Mutating a minibinder against pyridoxine/pyridoxamine 5'-phosphate oxidase

A lone tryptophan, next to a phenylalanine in a loop, marks the binding site on the target, pyridoxine/pyridoxamine 5'-phosphate oxidase.

Target sequence: MSDLSDIRREYTKGGLRRKDLPDNPMALFETWMTQAKEANLSDPTAMCVATVDENGQPFQRIVLLKRFDDTGFVFFTNLESRKAKQIAINKQISLLFPWHPLERQVAVLGEAEPLSMMEVAKYFISRPKDSQIAAWVSKQSSKITARQALEGKFNEMKAKFAQGEVPIPKFWGGFLVRPKSIEFWQGGEHRLHDRFIYTKAASEWQIDRLAP

Starting binder, a 68-residue helical minibinder: SDEEFFEMLDTDAGVAFVEEMEAALEEAGKDEELFQELLNEITQKYEDSISDDQLGMLATLGMFMFQQ

Folding the sequences together gives this model.
């Protein structure tokens, strides 16, 4: 089993070359996310989310990426949180994925769009792939803790997800971040790094190399 | 994962959240609007101690229990 330092050396030695870049930055992001998971990085979905208040003051916090696809990046949050209130005033948002153990970073600039209640329900409680969701699992122990009782309720709730409705609280929601640009950063062997930015122009992505 | 969620429930923050959620269920009775207000206050109280994904799952579980 390769250790992290061997994997890190492989990526820094190979670098990031223009000829190897896909036209769609989401394909590259998917490749890099898969590689981060395969290298056993802790919390590869953790991203720093930057929002701004009405005076232009930036704020940041760590948020877990829930999903991504060709439309963008999805996360969930309390709609009454500071980040959600700031998005309501200014939809401009920044995401940073700090994959430092691989000497990688991804920076996303874009606009946050609230998800509808139906979209929140679909994304927040993903349906299990297995259609044989187990029925109630009873414990044979002679004592049952409060935690074990709560586990039972959780499993009951998940079993009912396969049947349709989940009671999502009204104060809970999500955002789709539609990217306007995505920058990929790969550290290199000789203190040189490769930076490429994808910028959305009309319906296509333009790729530019940035100075170190 | 489900396993990480259950591990969080054993932390001091997880235990405290559940205790407050159960108290909110009792206080609200059948008043869903009151329960949602109480539940929201609890989720905000623990936002630095419990991750957003886990808070959302806890709050949804609370709504499920309220509707029982």
């Amino acid at each position: 089993m390769s250790d992290l330092s061997d994997i890190r050396r492989e990526y820094t030695k190979g670098g990031l070359r223009r000829k190897d870049l896909p036209d769609n930055p989401m394909a590259l992001f998917e490749t890099w996310m898969t590689q981060a998971k395969e290298a056993n990085l802790s919390d590869p979905t953790a991203m720093c989310v930057a929002t701004v208040d009405e005076n232009g003051q930036p704020f940041q916090r760590i948020v877990l990426l829930k999903r991504f696809d060709d439309t963008g990046f999805v996360f969930f949050t309390n709609l009454e949180s500071r980040k959600a209130k700031q998005i309501a005033i200014n939809k401009q948002i920044s995401l940073l994925f700090p994959w430092h153990p691989l000497e990688r970073q991804v920076a996303v600039l874009g606009e946050a769009e609230p998800l509808s209640m139906m979209e929140v329900a679909k994304y927040f409680i993903s349906r299990p792939k297995d259609s044989q969701i187990a029925a109630w699992v009873s414990k044979q122990s002679s004592k049952i803790t409060a935690r074990q009782a709560l586990e039972g309720k959780f499993n009951e709730m998940k079993a009912k997800f396969a049947q349709g409705e989940v009671p999502i609280p009204k104060f809970w929601g999500g955002f789709l971040v539609r990217p306007k640009s995505i920058e990929f950063w790969q550290g290199g062997e000789h203190r040189l790094h490769d930076r490429f930015i994808y910028t959305k122009a009309a319906s296509e992505w333009q790729i530019d190399r940035l100075a170190p | 994962s489900d396993e990480e969620f259950f591990e969080m429930l054993d932390t001091d923050a997880g235990v405290a959240f559940v205790e407050e959620m159960e108290a909110a269920l009792e206080e609200a009775g059948k008043d869903e609007e009151l329960f949602q207000e109480l539940l929201n206050e609890i989720t905000q109280k623990y936002e630095d101690s419990i991750s957003d994904d886990q808070l959302g799952m806890l709050a949804t579980l609370g709504m499920f229990m309220f509707q029982q």

Every structure here is computed, so read each outcome as a prediction, not a measurement. Mutations are always in the binder, and each mutant is built on and compared with the baseline, the best design so far.

Q: Does V18M+G56Y leave binding unchanged?

A: No, predicted binding goes down. In the baseline, V18 in helix 2 rests against target L150, while G56 in helix 4 grazes target F124 and W172. Larger side chains may crowd these spots, but the mutant cannot be placed reliably, so the cause stays open.

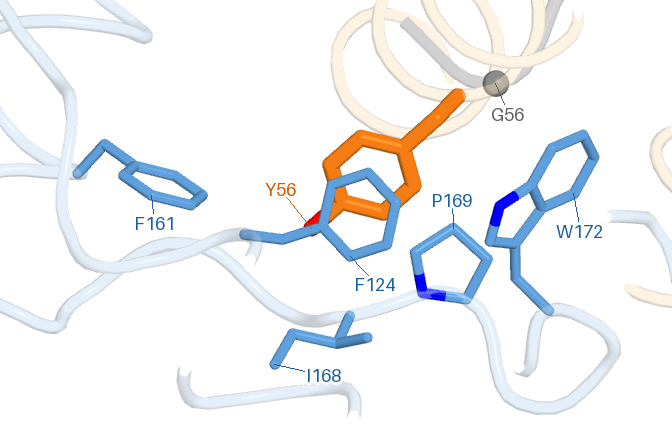
G56Y near target F124, F161 and W172, with the old residue gray, the new one orange and target residues blue. Throughout, dashed lines are the polar contacts of just the one model drawn; the text counts only contacts that most of the models share.

Q: Imagine the baseline with L39D+A59F. How does its affinity compare?

A: Predicted affinity is far lower. Binder L39 in helix 3 and A59 in helix 4 both lie against target F171. The mutant has no dependable pose, though a charge and a bulky ring plausibly fit poorly around that phenylalanine.

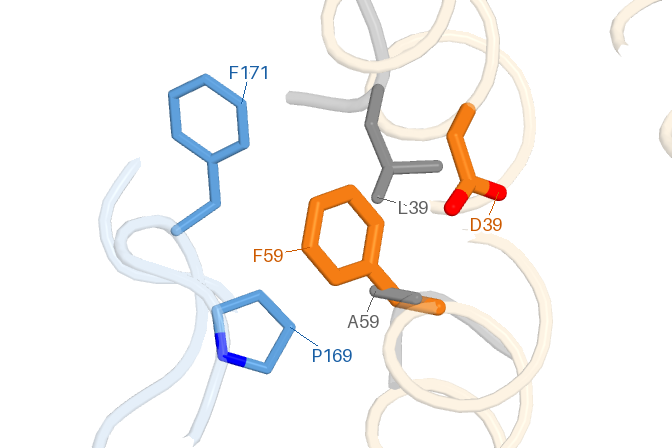
L39D+A59F beside target P169 and F171.

Q: Does F6W+T60V strengthen, weaken or preserve binding?

A: It weakens binding, by this prediction. Binder F6 in helix 1 contacts target E151 and F154 and makes a backbone hydrogen bond to R147; binder T60 in helix 4 touches target P167. The mutant's placement is uncertain, and neither mutation can be singled out.

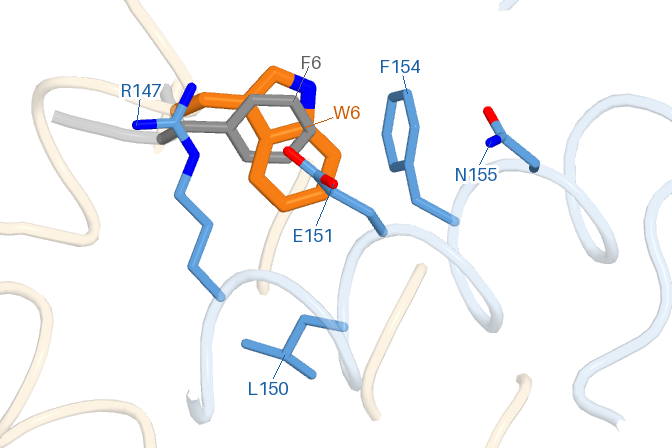
F6W among target R147, E151 and F154.

Q: How does D52N alter recognition of the target?

A: Modelled recognition improves, making this the baseline. In helix 4, D52 forms a salt bridge with target K83 and touches W172. N52 instead hydrogen-bonds to the backbone of target L64 and F76, while binder E47 takes over the bridge. An amide can donate hydrogen bonds where a carboxylate cannot, which probably suits these strands.

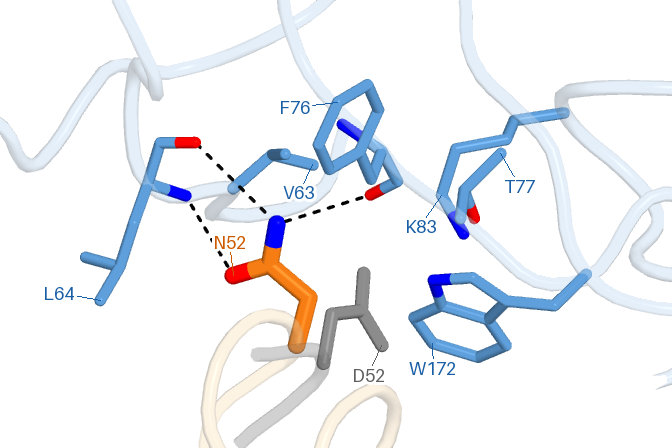
D52N with target L64, F76, K83 and W172.

Q: Were the binder to carry M65R, how would it fare?

A: Likely worse than the baseline. M65 in helix 4 lies against target L150 and K153, whereas arginine keeps only K153. Trading a hydrophobic contact for a positive charge near a lysine may explain the drop.

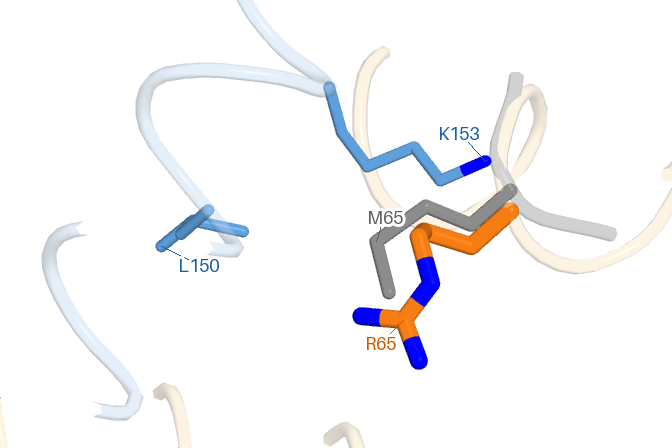
M65R beside target L150 and K153.

Q: Would F6Y make the binder better?

A: Probably not; it looks worse. Tyrosine still meets target E151 and F154 and adds a hydrogen bond to N155, but the backbone bond to R147 disappears. Accommodating the hydroxyl may shift helix 1, since binder D2 also loses touch with target F154.

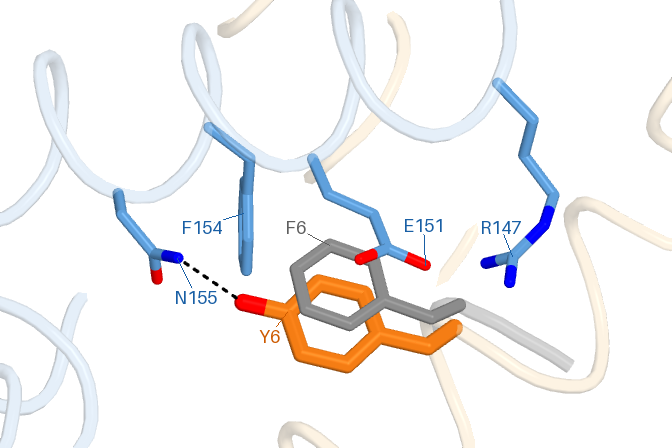
F6Y with target R147, E151, F154 and N155.

Q: Does M63Y leave binding unchanged?

A: Yes, predicted binding is about the same, and the baseline stays. M63 in helix 4 covers target P167 and P169, and tyrosine also reaches I168. Losses elsewhere, including the bridge from binder E47 to target K83, may offset that gain.

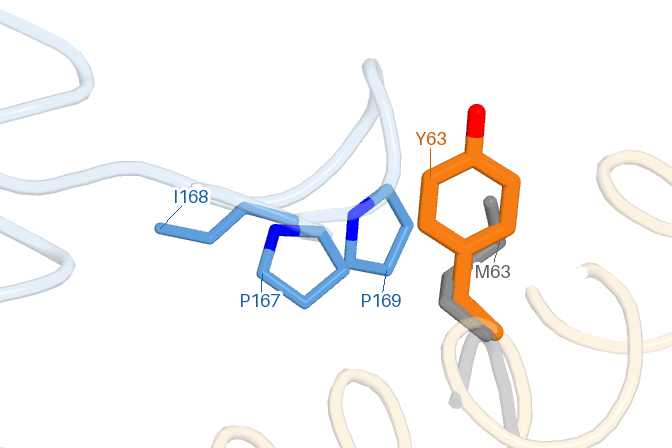
M63Y against target P167, I168 and P169.

Q: Imagine a mutant differing only by N40V+M65N. How does its affinity compare?

A: Computed affinity is lower. In helix 3, V40 still touches target F171 but cannot make asparagine's hydrogen bonds to target N78 and E80. Binder N65 gives up methionine's contact with target L150. Either loss could matter.

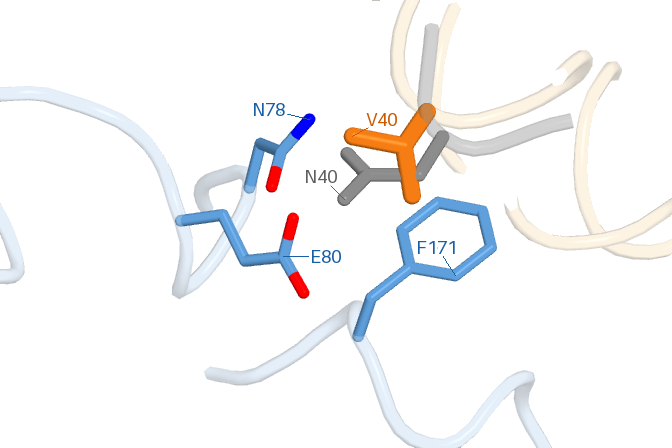
N40V near target N78, E80 and F171.

Q: What is your best estimate for Q36H+T60I: stronger, weaker or preserved binding?

A: Weaker, as modelled. In helix 3, H36 keeps glutamine's hydrogen bond to the target K170 backbone but now leans on F171. Binder I60 retains target M157 and exchanges P167 for F124, F161 and I168. Binder T43, A59 and M63 lose contacts with the target loop, suggesting a disturbed fit.

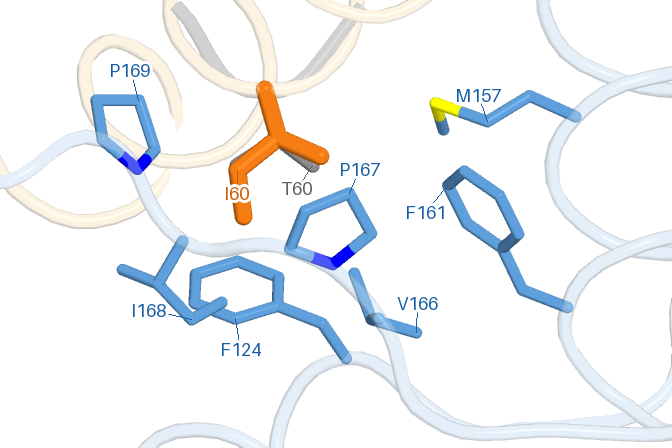
T60I among target F124, M157, F161 and I168.

Q: How does D2E+G56I change the way the binder recognises the target?

A: Predicted recognition worsens greatly. Baseline D2 in helix 1 touches target F154 and pairs with K158. Glutamate keeps the charge, so the branched isoleucine near target W172 seems the likelier problem, but no trustworthy pose supports that guess.

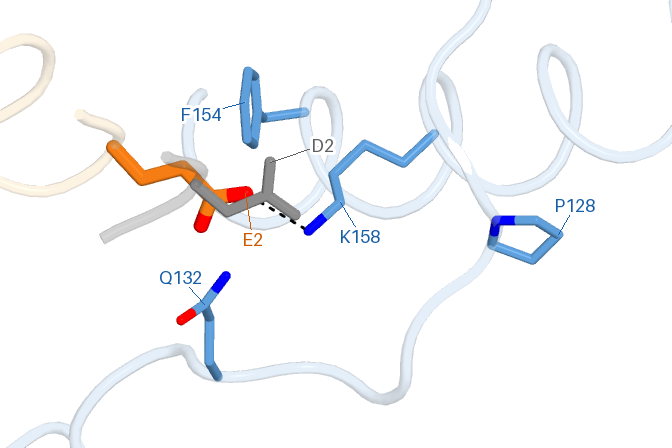
D2E near target Q132, F154 and K158.

Q: How would a binder carrying Q44R+G56E+F64Y fare?

A: Likely better, and it becomes the baseline. In helix 3, Q44 only brushes target N78, whereas R44 forms a salt bridge with target E80, despite nearby K85. Binder E56 pairs with target K66 and R127 and hydrogen-bonds to W172, so this position has room for a suitable side chain. In helix 4, Y64 keeps the ring against target E156, M157 and K160 and adds a hydrogen bond to E156. The credit cannot be divided.

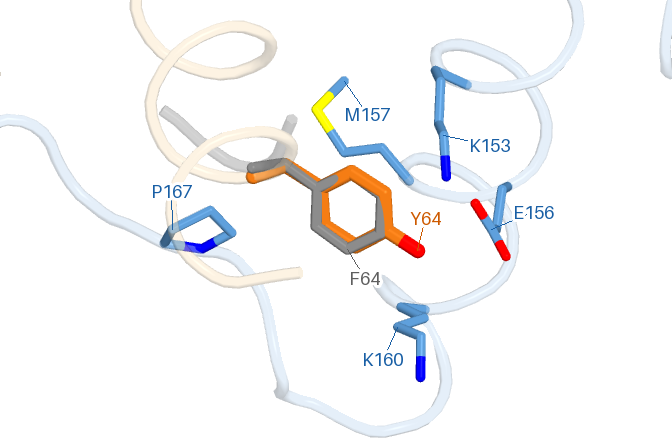
F64Y with target E156, M157 and K160.

Q: Would E4M+N52D improve the binder?

A: Probably not; it looks far worse, with no reliable pose. E4M removes a helix 1 charge close to target D43, also negative. Binder N52 by now hydrogen-bonds to target T77, K83 and the F76 backbone, so losing its amide plausibly outweighs any relief from repulsion.

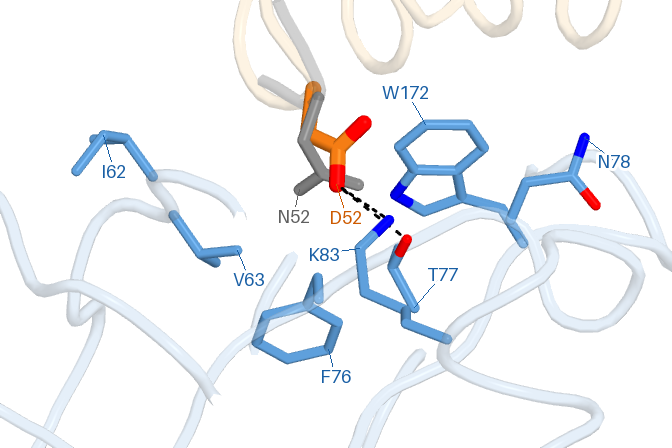
N52D among target V63, F76, T77 and K83.

Q: Does T43V+T60L leave binding as it is?

A: No, predicted binding goes up, and both mutations carry forward. In helix 3, V43 trades threonine's hydrogen bond to target N78 for packing against N78 and F171. Binder L60 keeps target M157 and reaches F161. Both seem to improve hydrophobic fit. The earlier valine and isoleucine at binder position 60 come with other mutations, so a preference for leucine's shape is tentative.

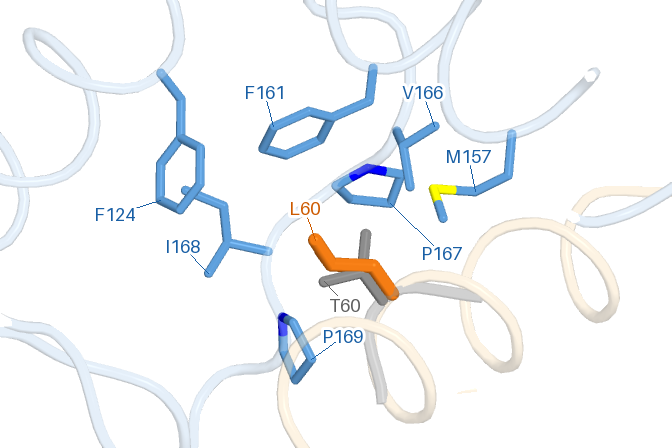
T60L among target M157, F161 and V166.

Q: Picture the baseline with only F5V. How does its affinity compare?

A: Expected affinity is far lower. F5 in helix 1 sits against target F154, and the mutant finds no convincing placement. Valine is probably too short to replace this contact between aromatic rings.

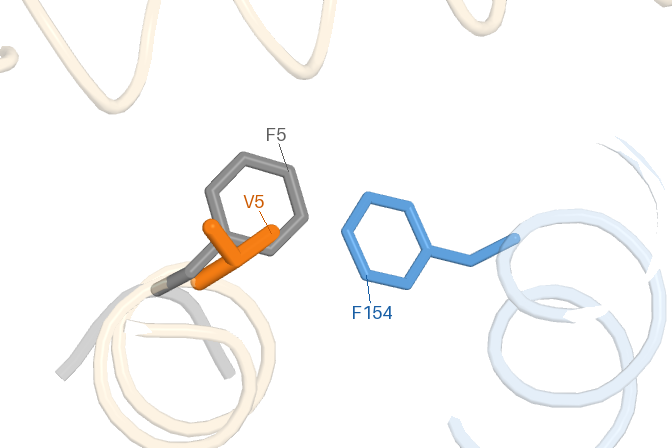
F5V beside target F154.

Q: Would you estimate that N52D+E56Q+L60T strengthens, weakens or preserves binding?

A: It sharply weakens predicted binding. Helix 4 gives up the amide facing target F76 and T77, the charge paired with target K66, and the leucine reaching target F161. Any of these could contribute, and the mutant's pose is too uncertain to tell.

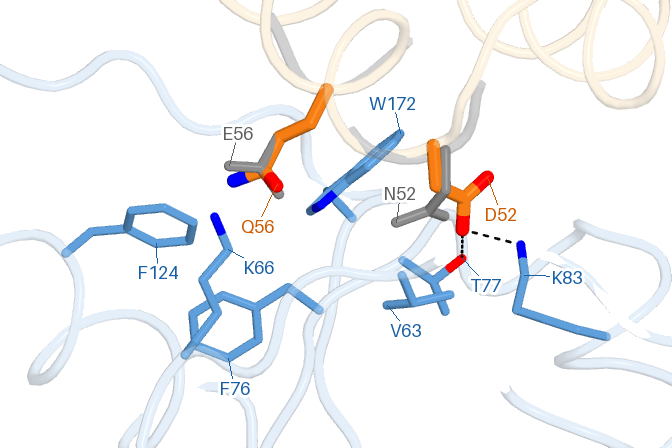
N52D+E56Q with target K66, F76, T77 and W172.

Q: How does E3Q+Q67H affect recognition?

A: Computed recognition improves, giving a new baseline. Position 3 in helix 1 has no lasting target contact before or after, and H67 in helix 4 touches target P167 just as glutamine does. Binder D2 shifts its packing from target F154 to K158, but the contacts do not explain the gain.

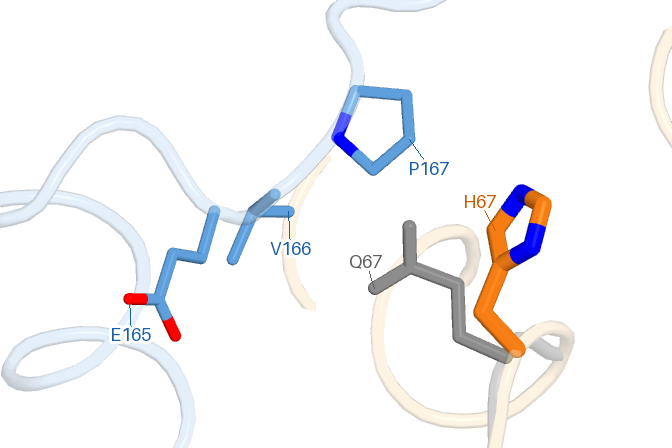
Q67H near target E165, V166 and P167.

Q: Were the binder to carry N40E, how would it compare?

A: Likely far worse. N40 hydrogen-bonds to target N78 and E80 and rests on F171, while glutamate holds no stable contact. The bridge from binder R44 to target E80 also disappears. Repulsion from that target glutamate is a reasonable explanation.

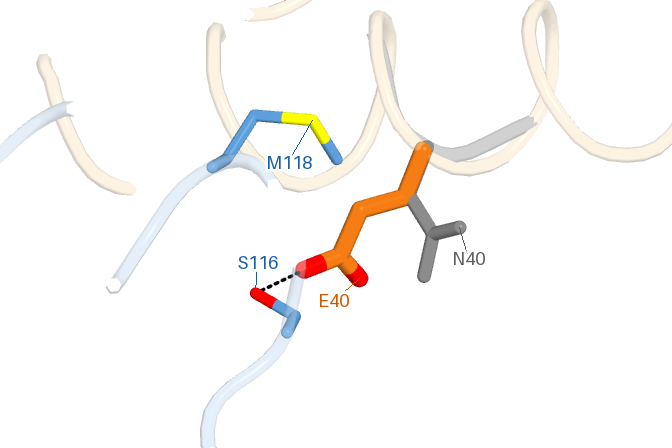
N40E with target S116 and M118, the old binder laid onto the new pose.

Q: Would D12P+N40E+I42T make a better binder?

A: Probably not; it looks far worse and cannot be positioned with confidence. Neither D12 in helix 2 nor I42 in helix 3 steadily touches the target, though changing them could disturb the fold. N40E is damaging alone and may be enough to account for this result.

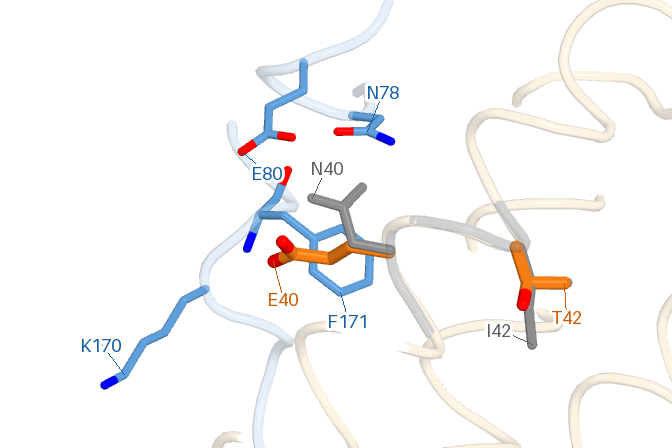
N40E+I42T near target N78, E80 and F171, the mutant laid onto the earlier design's pose.

The best design overall carries E3Q+T43V+Q44R+D52N+G56E+T60L+F64Y+Q67H and is predicted to bind far better than the start.

Final sequence: SDQEFFEMLDTDAGVAFVEEMEAALEEAGKDEELFQELLNEIVRKYEDSISNDQLEMLALLGMYMFHQ

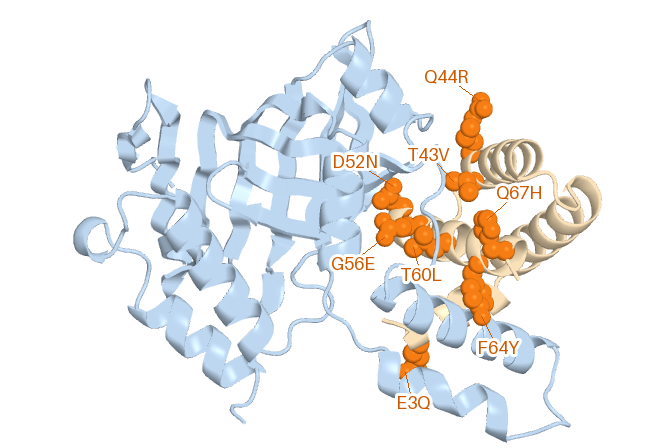
The final complex, with the target pale blue, the binder pale orange and side chains that differ from the start as orange spheres.

The predictions favor hydrophobic packing combined with closely matched polar groups. Against target F154, they favor phenylalanine at binder positions 5 and 6. Around target F171, the best design places the nonpolar L39, V43 and A59, while its L60 and Y64 cover target M157 and neighbouring residues.

Among polar positions, the clearest preferences are for asparagine at binder 40, facing target N78 and E80, and at binder 52, facing target F76 and T77. Binder E56 near target K66 and W172, and binder R44 near target E80, also look favorable, although they are only tested in combination, as are V43, L60 and Y64.

The predictions argue against acidic side chains at binder 40 or 52, valine at 5, tyrosine at 6 and arginine at 65. Less certainly, they discourage a negative charge at 39, a large ring at 59, and tyrosine or isoleucine at 56.